# Side-chain replacements in a minibinder against the chaperone SycD/LcrH

The surface that this binder covers is a largely hydrophobic patch, formed by several helices and the loops between them and bordered on one side by lysine and arginine. It belongs to SycD/LcrH, a type III secretion chaperone from Protochlamydia. The binder, 92 residues long, meets it through its first and third helices. All structures and binding outcomes described here are computed rather than measured.

Target sequence: MKLKMEILFMKTHRHVDLEKLEEIKRICFLHLLEDGLLSKSSFDLDPEKMTKLYSRAYQLYTAGKFQNAQAIFSLLALVEYNEFNFIYGWASCCLMLKEYEKAAEGYIRCGMLDLKNPLPYFYAADCYLNKQERVSACIALQIVIRRAQLNSQYSEIQKRAEMTLETLMPSQQKTKQPRHHDY

Starting binder sequence: MTEQERTFNKLSSITRRLIKQARSQLADERASANPDPDTIEALEEAIAEGERTLAEGDVEDPASVIALLEIVIYLINTLLKILIDKIDNEPN

Predicted complex (target, then binder):
């Protein structure tokens, strides 16, 4: 997200800052290098083995063995860098183990992989609240509301996010959120 | 910070994380009702190789980046094989 936005900013502005351009190139190279260094073909894994590992990690998670589940999801996420379910499972284990910084990072990554899904940002907000990071929690909750309001299946999550956001902004301006306003 | 330094630091961080996972699995295997000596040996070797590669790593030597990449792949393959073998040997 941040890298793509910086590249778009540079492309839409004719005044190219050479130092900024070199910084963006370095960030782009690092991302490409990470993707190229951990090639899936370097591992003895086929879709069946991946499914076995995922199912086992899920079973361990539902059994409350979060550290064991976390270890498997972590390996899967290293092998399949952009697979939502592996990162989501890893972040969920981190959350249950109260590793809130790691959990938030994983949930943010998930939110960038599925742009219409509000749930990763809902759990990222929970992580930020547990870390006493109020501003970050408010930002995440605003993203939840924006994503959830266009799909009624998320109406309960939207309602919870709105209520939580109001408690974080205790003022006469609690009515800034979208609402029915009829005069 | 240079691209080489960033890559070296990233791979070192991943290597340390994988060693920690391997140590956790080694402790679990040693504490199990029927410890598998082949699994214990594989984990001990992977940990030793990972630690040696970290200790010998030089952020200014490009060969250290290649060594770290190779050890990351080795650690992941070791851990995955052990996990897959455990799953395949469990009753359904």

Each round applies one or more replacements to the baseline, the best design up to that point, and compares the variant with it.

## Helix 1 and the periphery

Round 1 changes binder Lys10 to Leu and Glu60 to Ser. Lys10, in helix 1, only grazes target Glu34, and Glu60 lies in a loop without lasting target contact. The variant is predicted to associate far more readily than the starting design and becomes the baseline. Leu10 brushes target Leu33, while Ser60 stays free. The binder shifts, bringing its Gln21 against target Leu75 and letting its Asn77 hydrogen-bond to the backbone of target Asp44. Better seating may explain the gain, although this round cannot separate the two replacements.

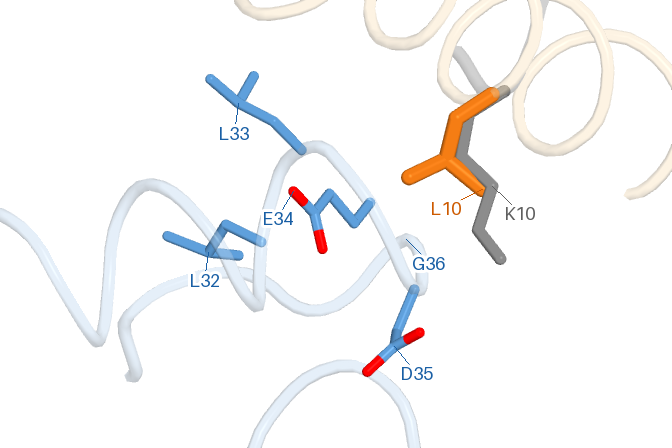
Lys10 to Leu beside target Leu32, Leu33, Glu34, Asp35 and Gly36, with the old side chain in gray, the new one in orange and target residues in blue. Throughout, dashed lines are the polar contacts of just the one model drawn; the description keeps to bonds found in a majority of the models.

Round 2 changes Arg6 to Lys and Leu10 to Gln in helix 1 of the binder. Arg6 has no stable partner, and Leu10 lightly touches target Leu33. Introduced into the baseline, the pair is predicted to loosen binding and is dropped. Neither new residue engages the target, the binder moves, and its Asn77 loses the bond to target Asp44. Loss of hydrophobicity at position 10 is a plausible cause, but Lys6 may contribute.

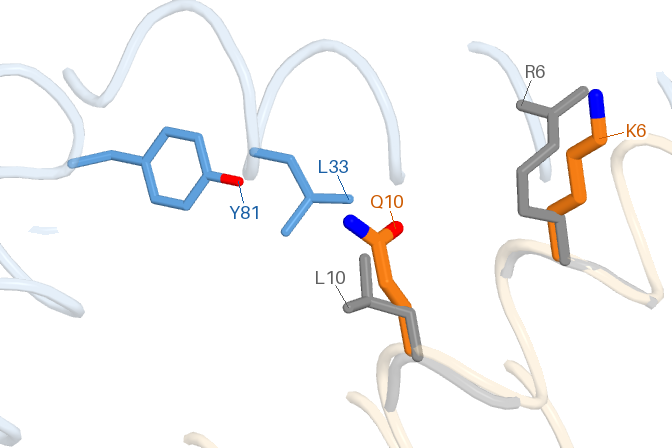
Leu10 to Gln and Arg6 to Lys near target Leu33 and Tyr81, with the old binder superposed on the new pose.

## The middle of helix 3

Round 3 changes binder Ile73, which rests on target Ser42 and Phe43, to Lys. The modelled complex is likely tighter than with the baseline, and Lys73 is carried forward. It retains both contacts, adds target Leu38 and hydrogen-bonds to the backbone of target Leu37. Elsewhere, binder Glu3 bonds to target His31, and binder Leu10 and Ile14 reach target Phe29. Lysine probably suits the site because its methylene chain can pack while its amine reaches a backbone carbonyl in the loop.

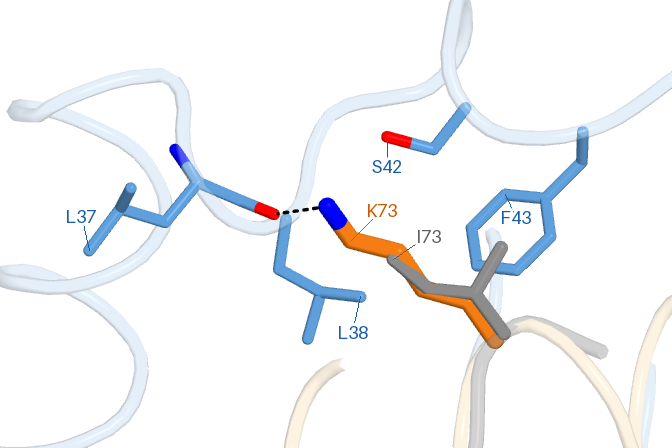
Ile73 to Lys with target Leu37, Leu38, Ser42 and Phe43.

Round 4 changes binder Leu79, in contact with target Leu75, to Phe. The computed outcome is a large loss of binding, so leucine stays. The variant cannot be placed reliably on the target, leaving its contacts unknown. A rigid aromatic ring may be too bulky for the space that leucine fills.

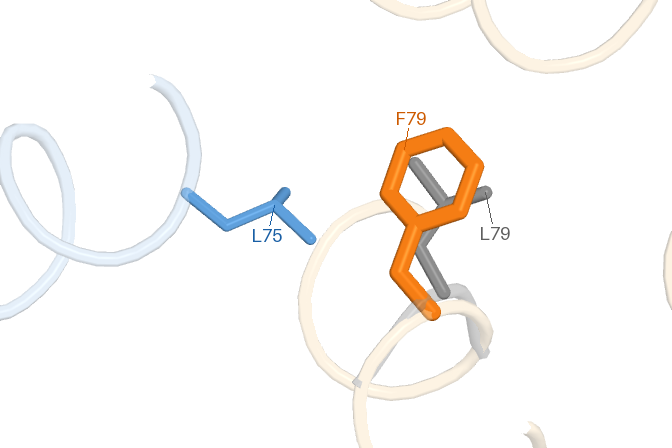
Leu79 to Phe beside target Leu75, with the variant superposed on the earlier design's pose.

## The basic edge and the surface around target Leu78

Round 5 changes binder Ile87 to Met near the end of helix 3, where isoleucine lies against target Leu53 and Arg56. The prediction is a loss of affinity, and the baseline stands. Methionine keeps both partners and adds target Lys52, but binder Ile84 parts from target Lys49. The longer, more flexible chain may fit less snugly and unsettle its neighbor.

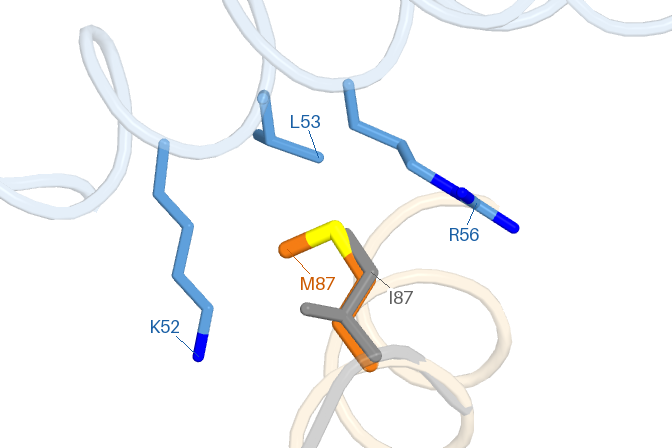
Ile87 to Met with target Lys52, Leu53 and Arg56.

Round 6 changes binder Asp88, which forms a salt bridge with target Lys52, to Thr. This variant is expected to associate far less readily than the baseline and is set aside. Thr88 makes no sustained contact with the target. A neutral side chain cannot replace the charge pair, which appears to matter greatly on this basic edge.

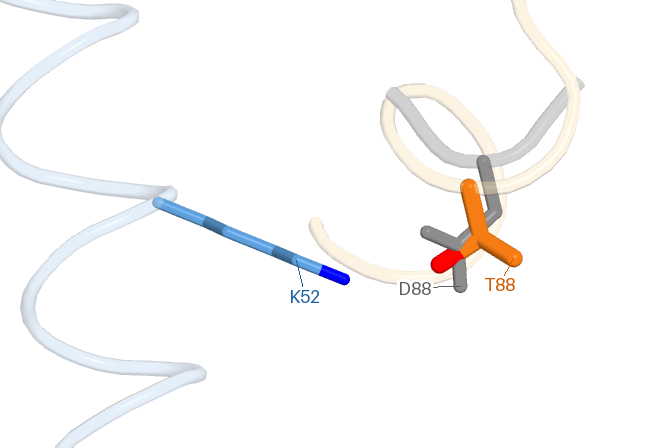
Asp88 to Thr with target Lys52.

Round 7 changes binder Ile14 to Val in helix 1, where isoleucine touches target Phe29 and Leu78. Built into the baseline, the replacement loosens predicted binding and is not kept. Valine reaches only Leu78, suggesting that the extra carbon of isoleucine provides useful packing. Binder Lys20 also moves away from the like-charged target Lys102, evidently without compensating.

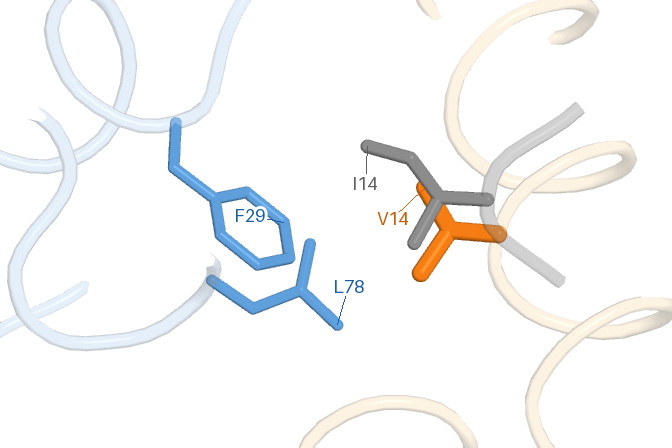
Ile14 to Val with target Phe29 and Leu78.

Round 8 changes binder Ile87, the partner of target Leu53 and Arg56, to Val. The modelled complex is likely much looser, and isoleucine is retained. Valine touches target Lys52 and Arg56 but misses Leu53. The binder shifts, so that its Leu80 gains target Phe43 while helix 1 loses contacts with target Lys25, Phe29 and His31. Together with the methionine result, this suggests that the site needs both the reach and the shape of isoleucine.

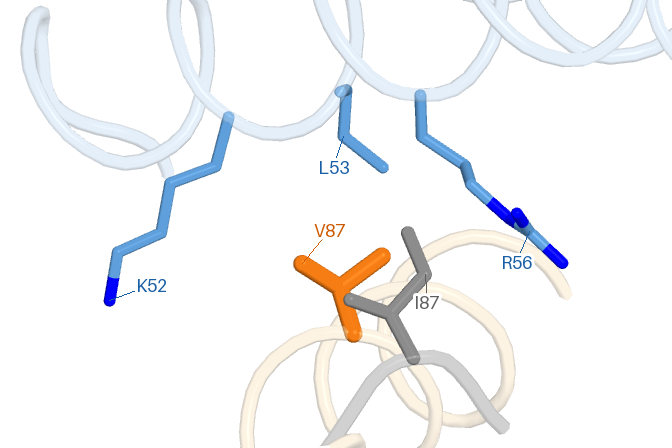
Ile87 to Val with target Lys52, Leu53 and Arg56.

Round 9 changes binder Ile14, still against target Phe29 and Leu78, to Ala. The outcome is a large predicted loss of binding, and the baseline is unchanged. No dependable arrangement of the complex emerges. The decline from isoleucine through valine to alanine implies that this position needs hydrophobic bulk.

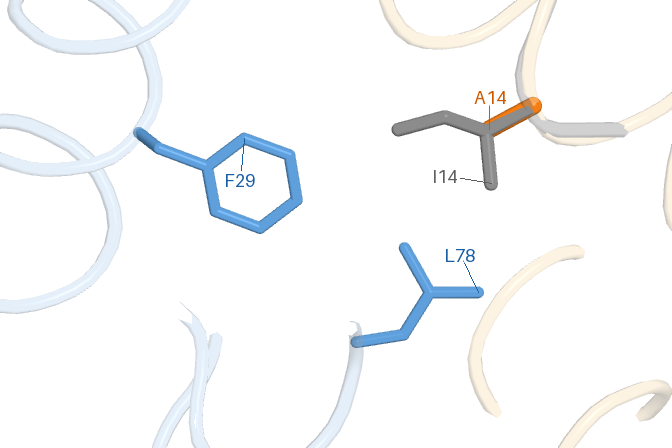
Ile14 to Ala with target Phe29 and Leu78, the variant overlaid on the earlier design's pose.

## Packing along both binding helices

Round 10 changes binder Leu10 to Lys and Gln21 to Ile. Leu10 lies on target Lys25 and Phe29, while Gln21 touches target Ala71 and Leu75 and hydrogen-bonds to the Ala71 backbone. Predicted affinity falls sharply, and neither replacement is kept. Lys10 meets target Leu30 and forms a salt bridge with target Asp35, and Ile21 keeps only the packing on Ala71. Binder Arg17 gains a hydrogen bond to target Ser74, but binder Glu3 and Lys73 lose theirs, and Ile14 leaves target Phe29. The new polar contacts apparently do not repay these losses, for which either replacement could be responsible.

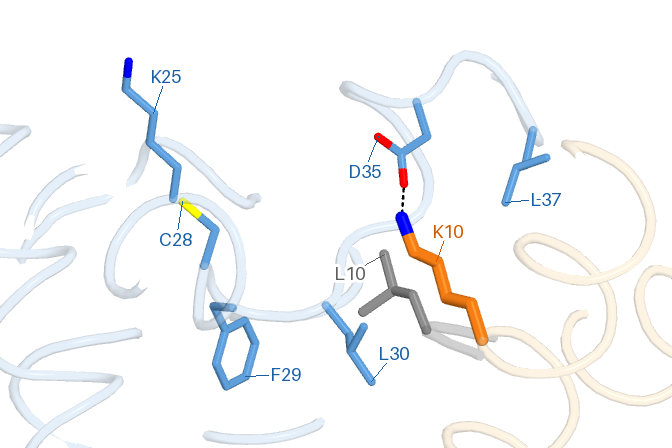
Leu10 to Lys with target Lys25, Cys28, Phe29, Leu30, Asp35 and Leu37.

Round 11 changes binder Leu69 to Thr in helix 3, where leucine nestles against the target loop residues Leu37 and Leu38. The variant is predicted to associate much less readily and is discarded. Its position on the target is unresolved. Threonine is probably too short and polar to cover these leucines.

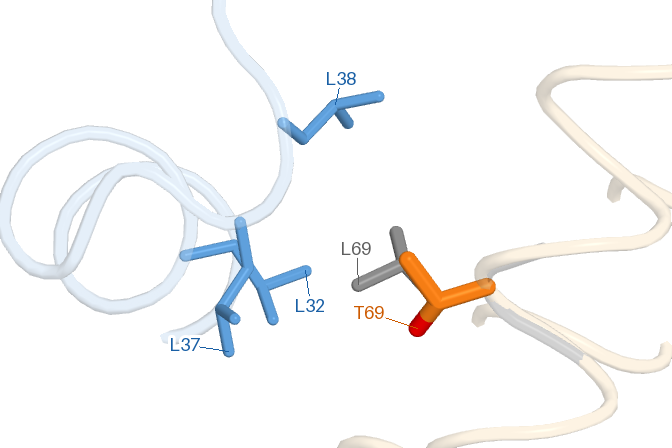
Leu69 to Thr with target Leu32, Leu37 and Leu38, the variant overlaid on the earlier design's pose.

Round 12 changes binder Ile84 to Leu further along helix 3, where isoleucine contacts target Lys49 and Leu53. Placed in the baseline, the replacement is predicted to tighten binding, and it is carried forward. Leucine keeps those contacts and adds target Lys52. Its branch lies farther from the backbone, which may help it meet the aliphatic parts of the lysines, and it generally suits helices better than isoleucine does.

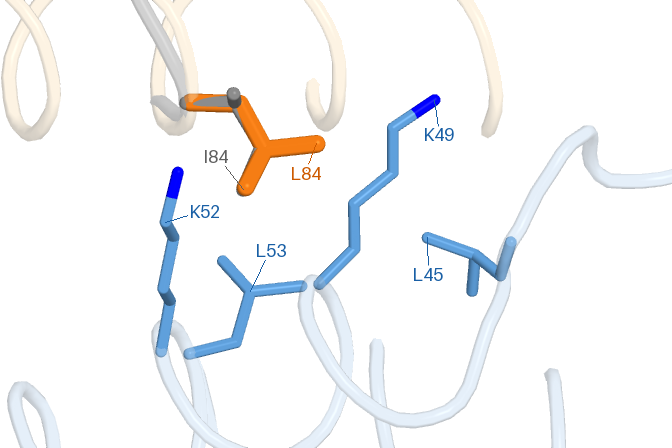
Ile84 to Leu with target Leu45, Lys49, Lys52 and Leu53.

Round 13 changes binder Ile76, which sits in helix 3 against target Phe43 and Leu78, to Phe. The computed complex is likely far looser than with the baseline, so Ile76 remains. The ring additionally touches target Leu45, Leu75 and Val79, and binder Ile87 gains target Lys52. However, binder Glu3, Arg6 and Leu10 lose their packing on target His31, Ile24 and Lys25, respectively. Extra bulk at the center may improve local contact while displacing helix 1.

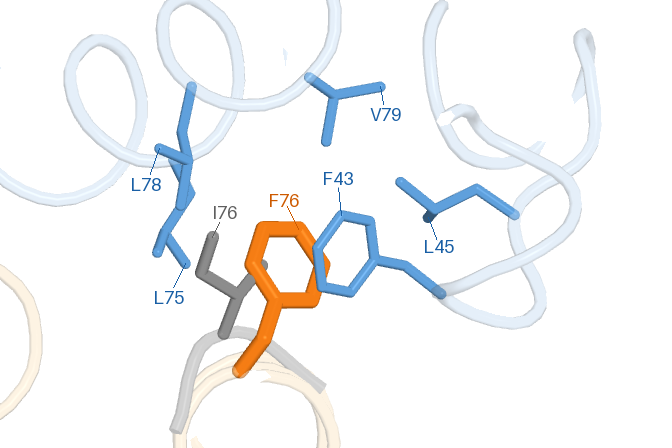
Ile76 to Phe with target Phe43, Leu45, Leu75, Leu78 and Val79.

## The amino-terminal half of helix 1

Round 14 changes binder Leu10, now resting on target Lys25 and Cys28, to Lys with no accompanying replacement. The predicted outcome is a large loss of binding, and leucine stays. Lys10 finds no stable partner. Binder Glu3 loses its bond to target His31, binder Arg6 leaves target Ile24, and binder Lys20 moves away from target Lys102. This round isolates position 10 and suggests that a hydrophobic residue there steadies helix 1, consistent with rounds 1, 2 and 10.

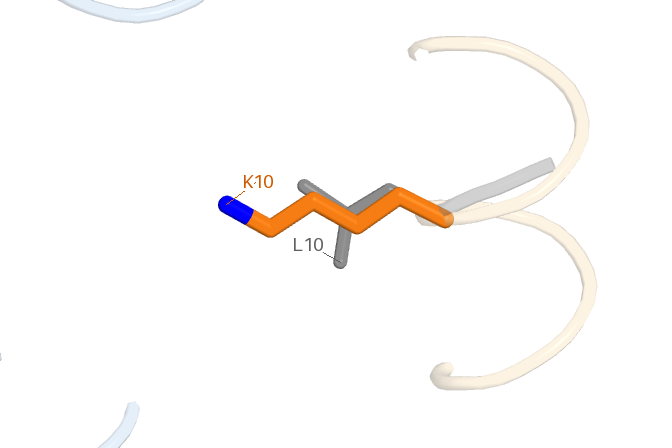
Leu10 to Lys with the old binder superposed on the new pose and no target residue near enough to draw.

Round 15 changes binder Leu11, which only skims target Leu32, to Phe. The prediction is a steep drop in affinity, and the variant is not retained. Phe11 packs against Leu32 and binder Ile87 gains target Lys52, but binder Glu3 and Arg6 separate from target His31 and Ile24. The ring may prop the start of helix 1 away from the surface.

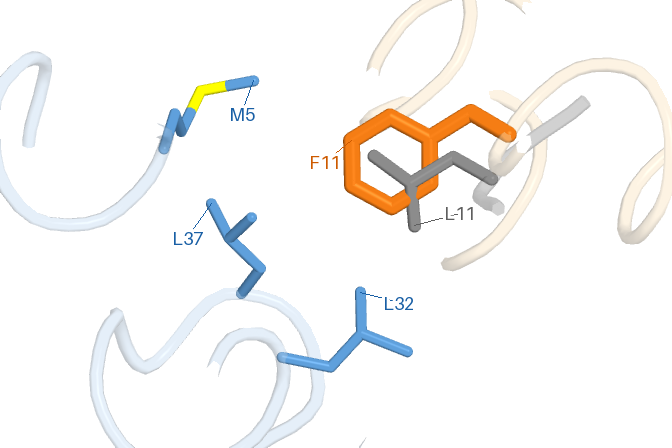
Leu11 to Phe with target Met5, Leu32 and Leu37.

## The target segment from Leu37 to Phe43

Round 16 changes binder Lys73 to Gln. The lysine lies across target Ser42 and Phe43 and bonds to the backbone of target Leu37. The variant is expected to associate far less readily, so Lys73 is kept. Glutamine touches target Leu38, Ser42 and Phe43, but its hydrogen bond goes to Ser42. Binder Glu3 loses its bond to target His31, and binder Leu18 and Lys20 draw away from target Leu78 and Lys102. Since neither isoleucine nor glutamine bonds to Leu37, the advantage of lysine probably lies in its length and charged tip.

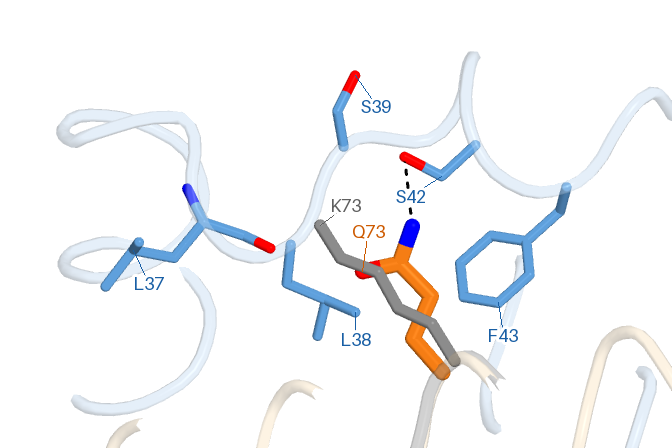
Lys73 to Gln with target Leu37, Leu38, Ser39, Ser42 and Phe43.

Round 17 changes binder Lys73 to Tyr and Ile76 to Ser. Lys73 engages target Leu37, Ser42 and Phe43, and Ile76 covers target Phe43 and Leu78. Introduced together, the replacements greatly loosen predicted binding, and the baseline holds. The variant has no well-defined placement, so contacts cannot explain the result. Tyrosine removes the amine and serine removes hydrophobic bulk, and either could account for the loss.

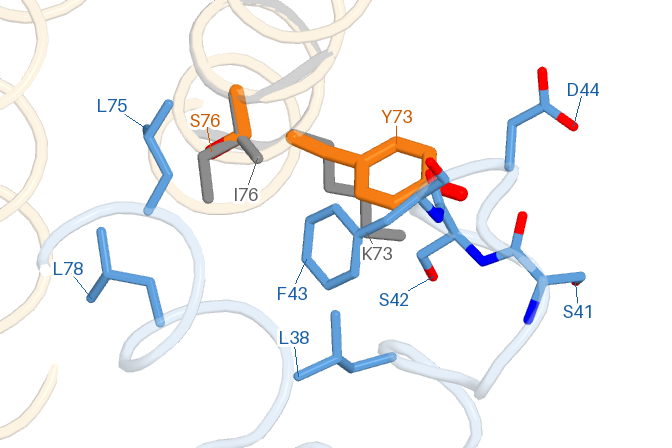
Lys73 to Tyr and Ile76 to Ser with target Leu38, Ser41, Ser42, Phe43, Asp44, Leu75 and Leu78, the variant overlaid on the earlier design's pose.

## The interface as a whole

The best design is the baseline established in round 12, which carries Lys10 to Leu, Glu60 to Ser, Ile73 to Lys and Ile84 to Leu. It is predicted to bind far better than the starting design, and its interface is modelled with confidence. The contribution of Ser60 is never tested alone.

Final binder sequence: MTEQERTFNLLSSITRRLIKQARSQLADERASANPDPDTIEALEEAIAEGERTLAEGDVSDPASVIALLEIVKYLINTLLKILLDKIDNEPN

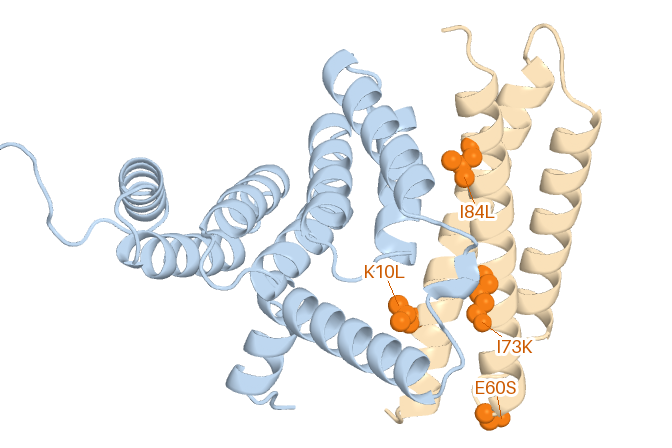
The final complex, with the target in pale blue, the binder in pale orange and side chains that differ from the start as orange spheres.

The predictions favor an aliphatic face on helix 3, where binder Leu69, Ile76, Leu79, Leu80 and Leu83 cover target Leu32, Leu37, Phe43, Leu45, Ile72, Leu75 and Leu78. Helix 1 supports it with leucine at position 10, against target Lys25 and Cys28, and isoleucine at position 14, against target Leu78. Polar groups bond to the target backbone around this core, with lysine preferred at binder position 73 to reach Leu37, alongside binder Gln21 on Ala71 and binder Asn77 on Ser42. At the basic edge, the favored binder packs with Leu84 and Ile87 and pairs its Asp88 and Glu90 with target Lys52 and Arg56, although of these acids only Asp88 is tested.

The predictions disfavor phenylalanine at binder positions 11, 76 and 79, smaller side chains at 14, 69 and 87, methionine at 87, lysine at 10, glutamine at 73 and loss of the charge at 88. Several variants add local contacts yet lose predicted affinity, so the favored side chain appears to be one that fills its own site while leaving both helices seated.